The binder covered a surface of short helices, adjoining loops and an exposed strand edge on its target, a nucleotidyltransferase family protein from Thermoprotei. It was a 64-residue minibinder that laid two helices on this surface and paired a short strand with the target's. Every complex described here was modeled, and every binding outcome was a prediction rather than a measurement.

Target sequence: MQATNEPGAKAIVRFLAKVNKELENRGLGRIIIVGGYATELYSGAAYRTGDVDVIIDTLKVKDAKAIFDVALVKIGARKRSGRVYEAEIFGVIALDIVGYDFKGKVKRLRVNNSYVYVESPEDNIVTNLNACVYWNSDLDCEKAAAVLAAQWRVIDWNYLEERCKKERTLKKLREIKRRIKESMGKNL

Starting binder: MLTKEDKALLKMVDEMAERELKRMGNLSEKEYKQYKEDRKFLKSIFVNIAFNQGRSDEVTIKLD

Backbone model:
């Protein structure tokens, strides 16, 4: 007899939303998915990450972390290193608590009767473009293109372009945008 | 209902995912199984955000 709750992305999102509900009910902050997992979320798993990176966005770090820690114990999570946790319900993906302060735009994901947040697709693209340009990472160029293509209809272009102008990656953004437009034309 | 542009974007995203899967190479059986299930779920979320709910700051996700 197979279990009804397979490990993986559904279980991870359900867990984070449950913890987020407790944090928000207590006025202790919110959970924001960032980094490579946000890239997967916006691109339909086009690029697989080994971690779910989250920020516990809070003014009361000790209290918010304690709530998170209790939830981790309840699911049998064990610390792999420092801020990284493994659990059966995460499957092959680890949870990485990468910080406690978020400065960007978010989307709020309503999950049944709770929420979890994700950094905006624009802020995610900016991060991937920085790695693309400044670390010569072809993979991160592809990640930026994947998110841009996948979120094409909903991108706040003014915000994205202003962010990229400040980062001096606007030329690369426009190159990627042109390539996506050309590909759409061929498929029309 | 998906427009021609929507279908082109979805095709491009699928092609990018296929290239990444080939580049990743030798996934273990466990990794591959989880990736397949995860992609099915994450693709439904991405489609919902990108095509159905627009620029809303809140997006509803159905787990069951």

Each variant carried mutations in the parent sequence, the best binder up to that point, and was compared with it.

Introducing arginine in place of Glu58 left the binder's predicted affinity about the same. On the binder's strand, the glutamate had formed a salt bridge with target Arg108 and rested against target Arg110, whereas the arginine found no lasting partner. That salt bridge appeared dispensable, perhaps because backbone hydrogen bonds held the strand.

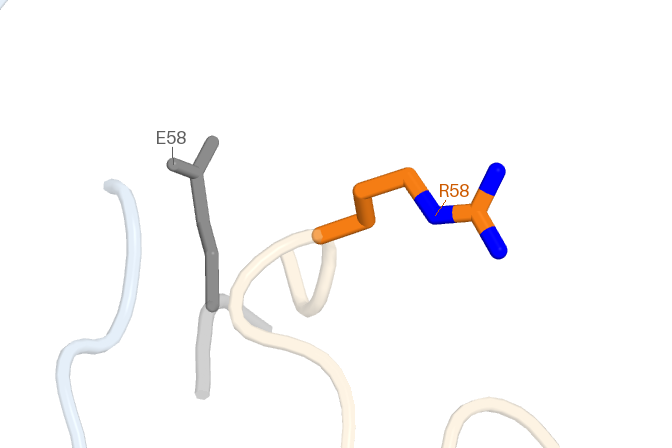
Arginine in place of Glu58, with the old binder overlaid on the new pose and no target residue near enough to draw; close-ups show old side chains gray, new ones orange and target residues blue. Here and below, any dashes link polar atoms that lie close in one sampled model; some don't hold up in repeat predictions, and the text doesn't count them.

Relative to the parent sequence, a variant with alanine in place of Glu31 and phenylalanine in place of Lys43 was predicted to bind about equally well. In the second helix, alanine kept the glutamate's contact with target Val92, and phenylalanine settled against target Gly44, which lysine had only grazed.

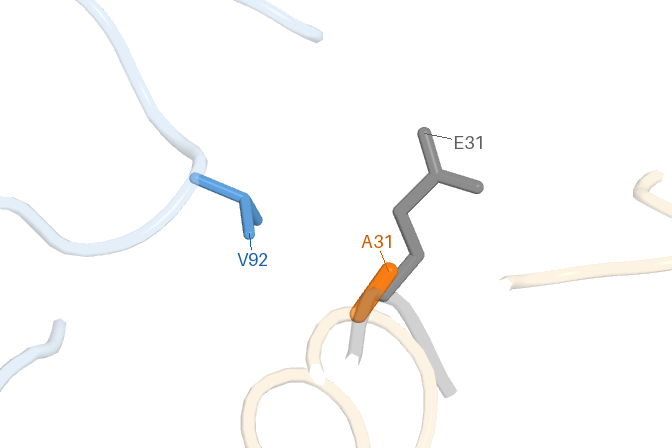
Alanine in place of Glu31, beside target Val92.

Introduced together, glutamate in place of Asp38 and arginine in place of Phe51 were a large setback for predicted binding. Asp38, in the second helix, had formed a salt bridge with target Arg48 and a hydrogen bond to the target backbone at Ala9; the longer glutamate made neither. Arginine gave up Phe51's packing against target Arg153, a like charge. Either mutation could have been responsible.

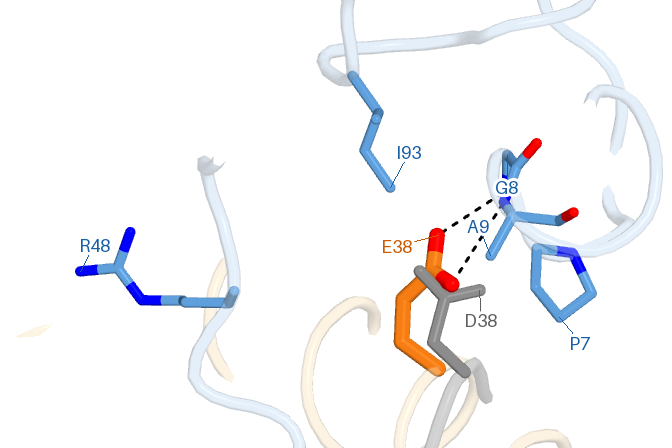
Glutamate in place of Asp38, with target Gly8, Ala9 and Arg48.

With lysine in place of Arg55, the computed consequence for complex formation was negligible. This loop residue still lay against target Val154, and it remained long and positively charged.

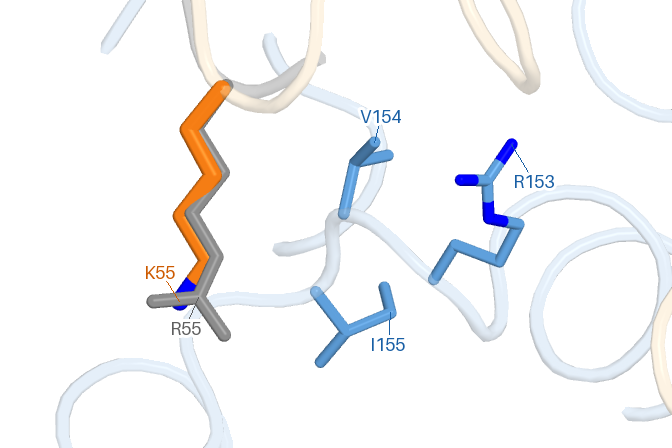
Lysine in place of Arg55, with target Arg153, Val154 and Ile155.

Introducing valine in place of Ile61 made little difference to predicted affinity. Valine, also branched and suited to a strand, preserved the packing on target Leu109 and the backbone pairing with target Arg110, and also touched target Val111.

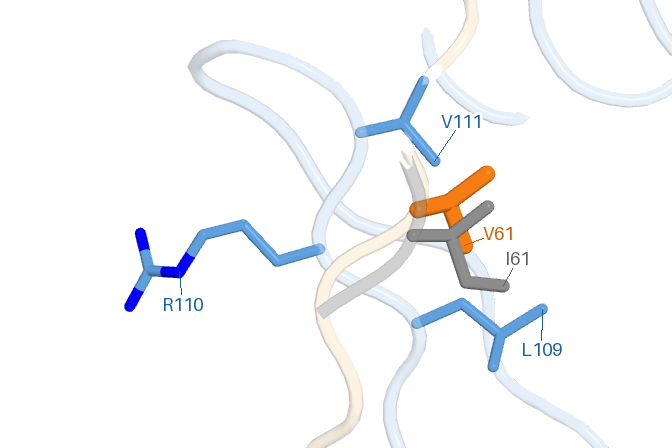
Valine in place of Ile61, with target Leu109, Arg110 and Val111.

Relative to the parent sequence, isoleucine in place of Met12 was predicted to bind better. This first-helix position kept its contacts with target Ser183 and Met184 but lost target Ile180, while the binder's neighboring Lys11 reached target Asn187. The less flexible side chain may have seated the helix more favorably. This variant became the parent sequence.

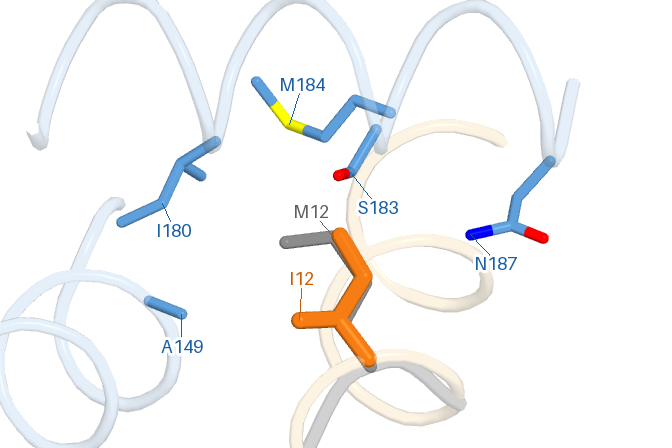
Isoleucine in place of Met12, with target Ile180, Ser183, Met184 and Asn187.

Introduced into this new parent, phenylalanine in place of Met16 and asparagine in place of Arg55 were a setback for modeled binding. Phenylalanine covered target Ala145 and Ala146 as methionine had. Asparagine scarcely reached target Val154 and lacked the hydrogen bond that Arg55 made in this parent to the backbone of target Ile155.

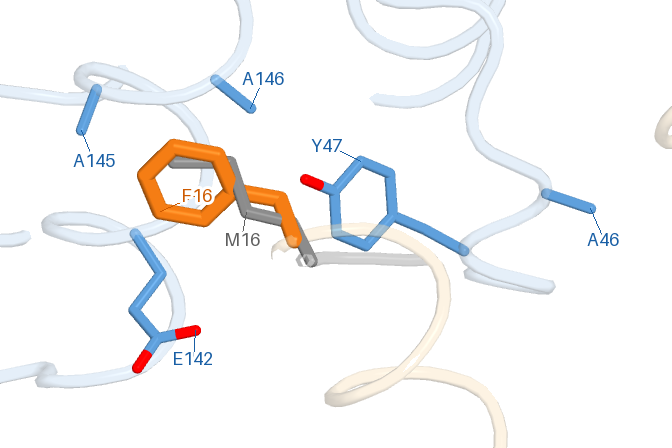
Phenylalanine in place of Met16, with target Ala46, Ala145 and Ala146.

Threonine in place of Phe46, combined with alanine in place of Leu63, had little predicted effect on complex formation. In the second helix, threonine lost the ring's contact with target Ala150 but hydrogen-bonded to the target backbone at Leu41, Ser43 and Gly44. Near the binder's end, alanine kept target Arg14 and let go of target Val111. Polar contacts may have offset the lost packing.

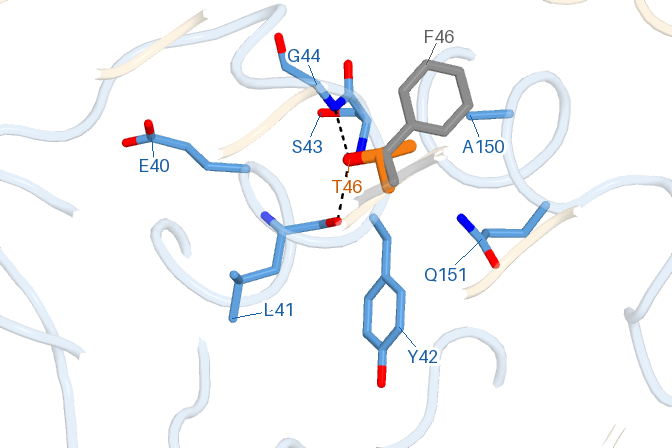
Threonine in place of Phe46, with target Leu41, Tyr42, Ser43, Gly44 and Ala150.

Introducing asparagine alone in place of Arg55 decreased predicted affinity. The contacts with target Val154 and Ile155 both disappeared. Since lysine had been tolerated earlier, the position seemed to need reach, positive charge or both.

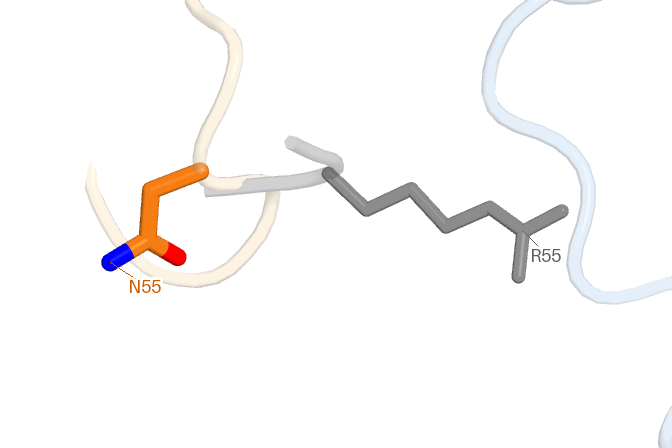
Asparagine in place of Arg55, with the old binder overlaid on the new pose and no target residue near enough to draw.

Relative to the parent sequence, tyrosine in place of Leu42 was expected to bind worse. Leucine, in the second helix, had nestled among target Ala9, Glu40, Leu41 and Gly44. Tyrosine left Ala9, reached target Tyr37 and hydrogen-bonded to target Glu40, while the binder's Lys30 and Gln34 lost contacts farther along the helix. The ring may have shifted the helix in this sequence.

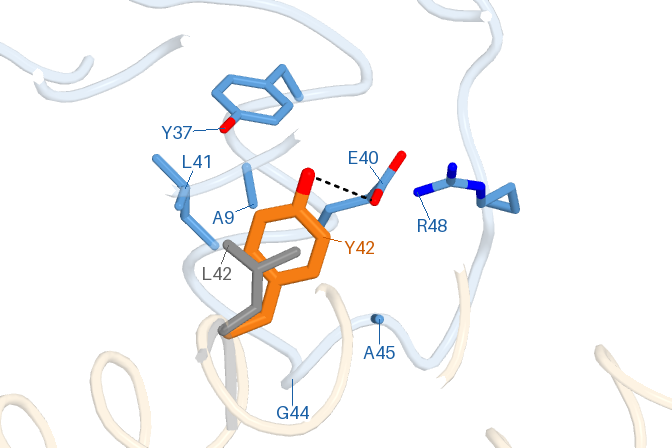
Tyrosine in place of Leu42, with target Ala9, Tyr37, Glu40 and Leu41.

Introduced by itself, phenylalanine in place of Met16 was a setback for predicted binding. It still covered target Ala145 and Ala146, but the binder's Ala17 and Glu20 came away from target Ala46, as they had in the earlier double mutant. A rigid ring probably fitted this alanine patch less well than flexible methionine.

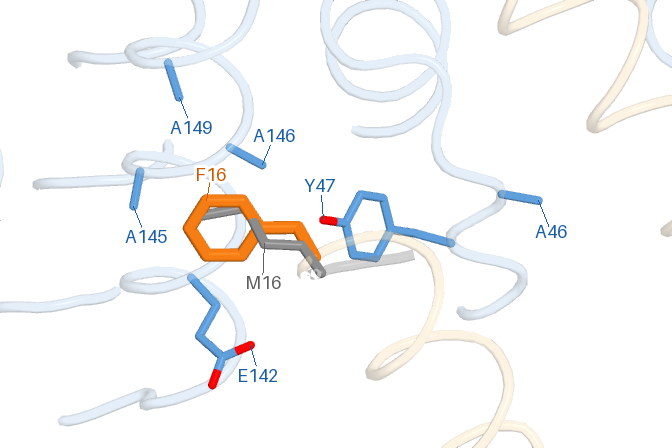
Phenylalanine in place of Met16, with target Ala46, Ala145, Ala146 and Ala149.

For leucine in place of Glu37 together with methionine in place of Leu42, the modeled consequence was a large loss of binding. Leucine removed a likely repulsion from target Glu6 and touched target Asn5 and Pro7. Methionine kept the old contacts at position 42 and added target Tyr37 and Ala45. The binder's Gln34 lost its hold on target Gly8, Phe90 and Gly91, but the contacts did not explain so large a drop.

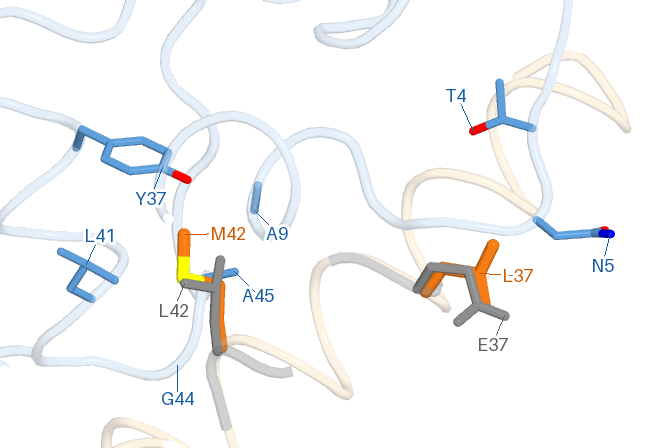
Methionine in place of Leu42 and leucine in place of Glu37, with target Asn5, Ala9, Tyr37 and Leu41.

Introducing tryptophan in place of Val13 sharply decreased predicted affinity. Valine had fitted against target Ala149 and Ala150 from the first helix. Tryptophan lay instead against target Ser43 and Gly44, and the second helix lost contacts with target Leu41 and Gly44, suggesting too little room for the bulky ring.

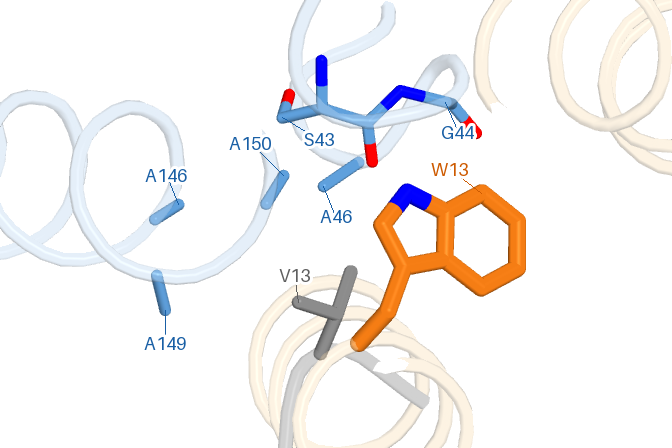
Tryptophan in place of Val13, with target Ser43, Gly44, Ala149 and Ala150.

Relative to the parent sequence, tyrosine in place of Leu42 with arginine in place of Ile49 was predicted to bind far better. This time tyrosine retained target Ala9 and hydrogen-bonded to target Tyr37. Arginine, late in the second helix, gave up isoleucine's packing on target Tyr42 and Lys107 and gained no stable partner. Because tyrosine alone had fared worse, arginine made the difference in this pairing, perhaps by letting the helix resettle, though it was never tried alone. Both mutations passed into the parent sequence.

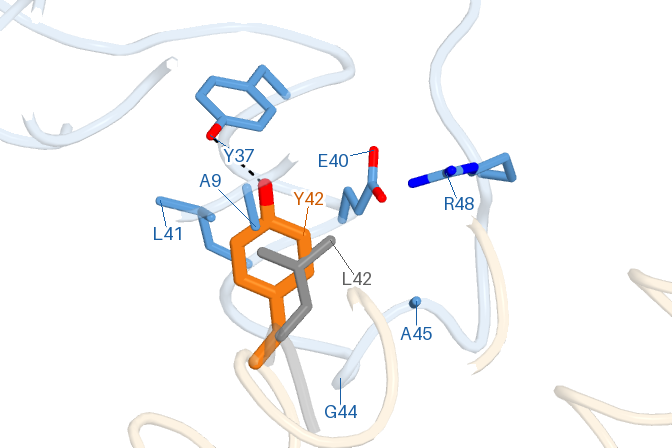
Tyrosine in place of Leu42, with target Ala9, Tyr37, Glu40, Leu41 and Gly44.

Introduced into this parent, isoleucine in place of Arg23 was a setback for computed binding. Arginine had stretched from the first helix to lie against target Leu139. Isoleucine, although hydrophobic, made no lasting contact and was presumably too short.

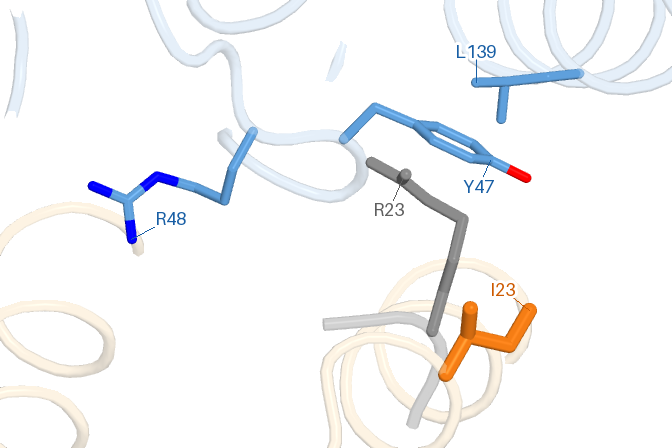
Isoleucine in place of Arg23, with target Tyr47, Arg48 and Leu139.

With isoleucine in place of Ala8 and asparagine in place of Arg55, the predicted consequence for complex formation was a loss. Isoleucine added target Leu188 to alanine's contacts, but the binder's nearby Lys11 and Ile12 lost target Asn187 and Met184, respectively. Asparagine hydrogen-bonded to target Lys107 but forfeited the salt bridge that Arg55 now made with target Glu122. This echoed the earlier asparagine result, leaving isoleucine's share uncertain.

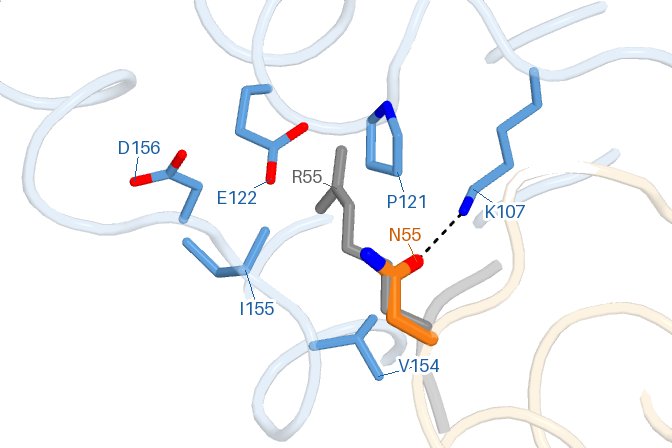
Asparagine in place of Arg55, with target Lys107, Glu122 and Val154.

Introducing alanine in place of Glu20 and leucine in place of Arg55 greatly decreased predicted affinity. Glu20, in the first helix, had lain along target Ala46, Tyr47 and Arg48, hydrogen-bonding to the Arg48 backbone; alanine kept only Ala46. Leucine touched target Tyr42 and Val154 but could not form the salt bridge with target Glu122. Both sites lost polar anchors, and their effects could not be separated.

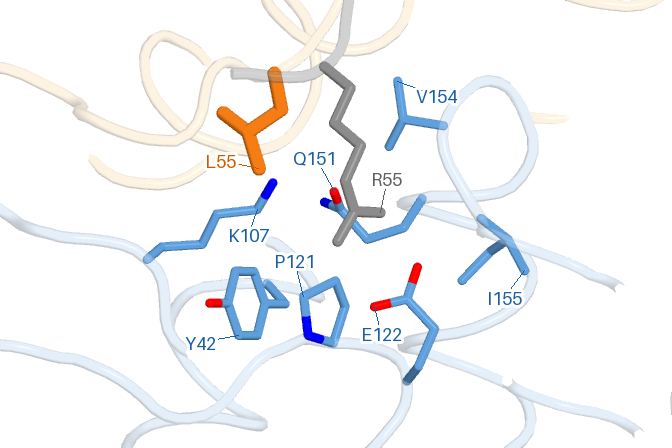
Leucine in place of Arg55, with target Tyr42, Glu122 and Val154.

The best design overall carried isoleucine in place of Met12, tyrosine in place of Leu42 and arginine in place of Ile49. It was predicted to bind far better than the starting binder, with a confidently modeled interface.

Final binder: MLTKEDKALLKIVDEMAERELKRMGNLSEKEYKQYKEDRKFYKSIFVNRAFNQGRSDEVTIKLD

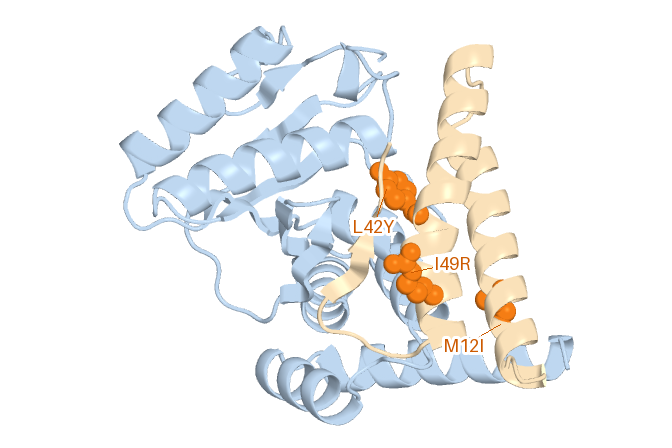
The final complex, with the target pale blue, the binder pale orange and side chains that differ from the start as orange spheres.

For this target, the predictions favored nonaromatic hydrophobic residues on the binder's first helix: isoleucine at 12 against target Met184, small valine at 13 against target Ala149 and Ala150, and flexible methionine at 16 over target Ala145 and Ala146. On the second helix, they favored tyrosine at 42 beside target Tyr37, but only in company with arginine at 49. Long, positive side chains were preferred at binder positions 23 and 55, which reached target Leu139 and Glu122. The binder's Glu20 and Asp38, both at target Arg48, and Phe51, at target Arg153, looked worth keeping, though each was changed only alongside another mutation. The binder's strand paired with the target backbone from Arg108 to Asn112 and tolerated the side-chain changes tried there.

The predictions argued against aromatic rings at binder positions 13 and 16, shorter uncharged residues at 23 and 55, and leucine at 37 paired with methionine at 42. They also favored judging mutations in combination, since the same tyrosine fared worse alone and far better with a partner.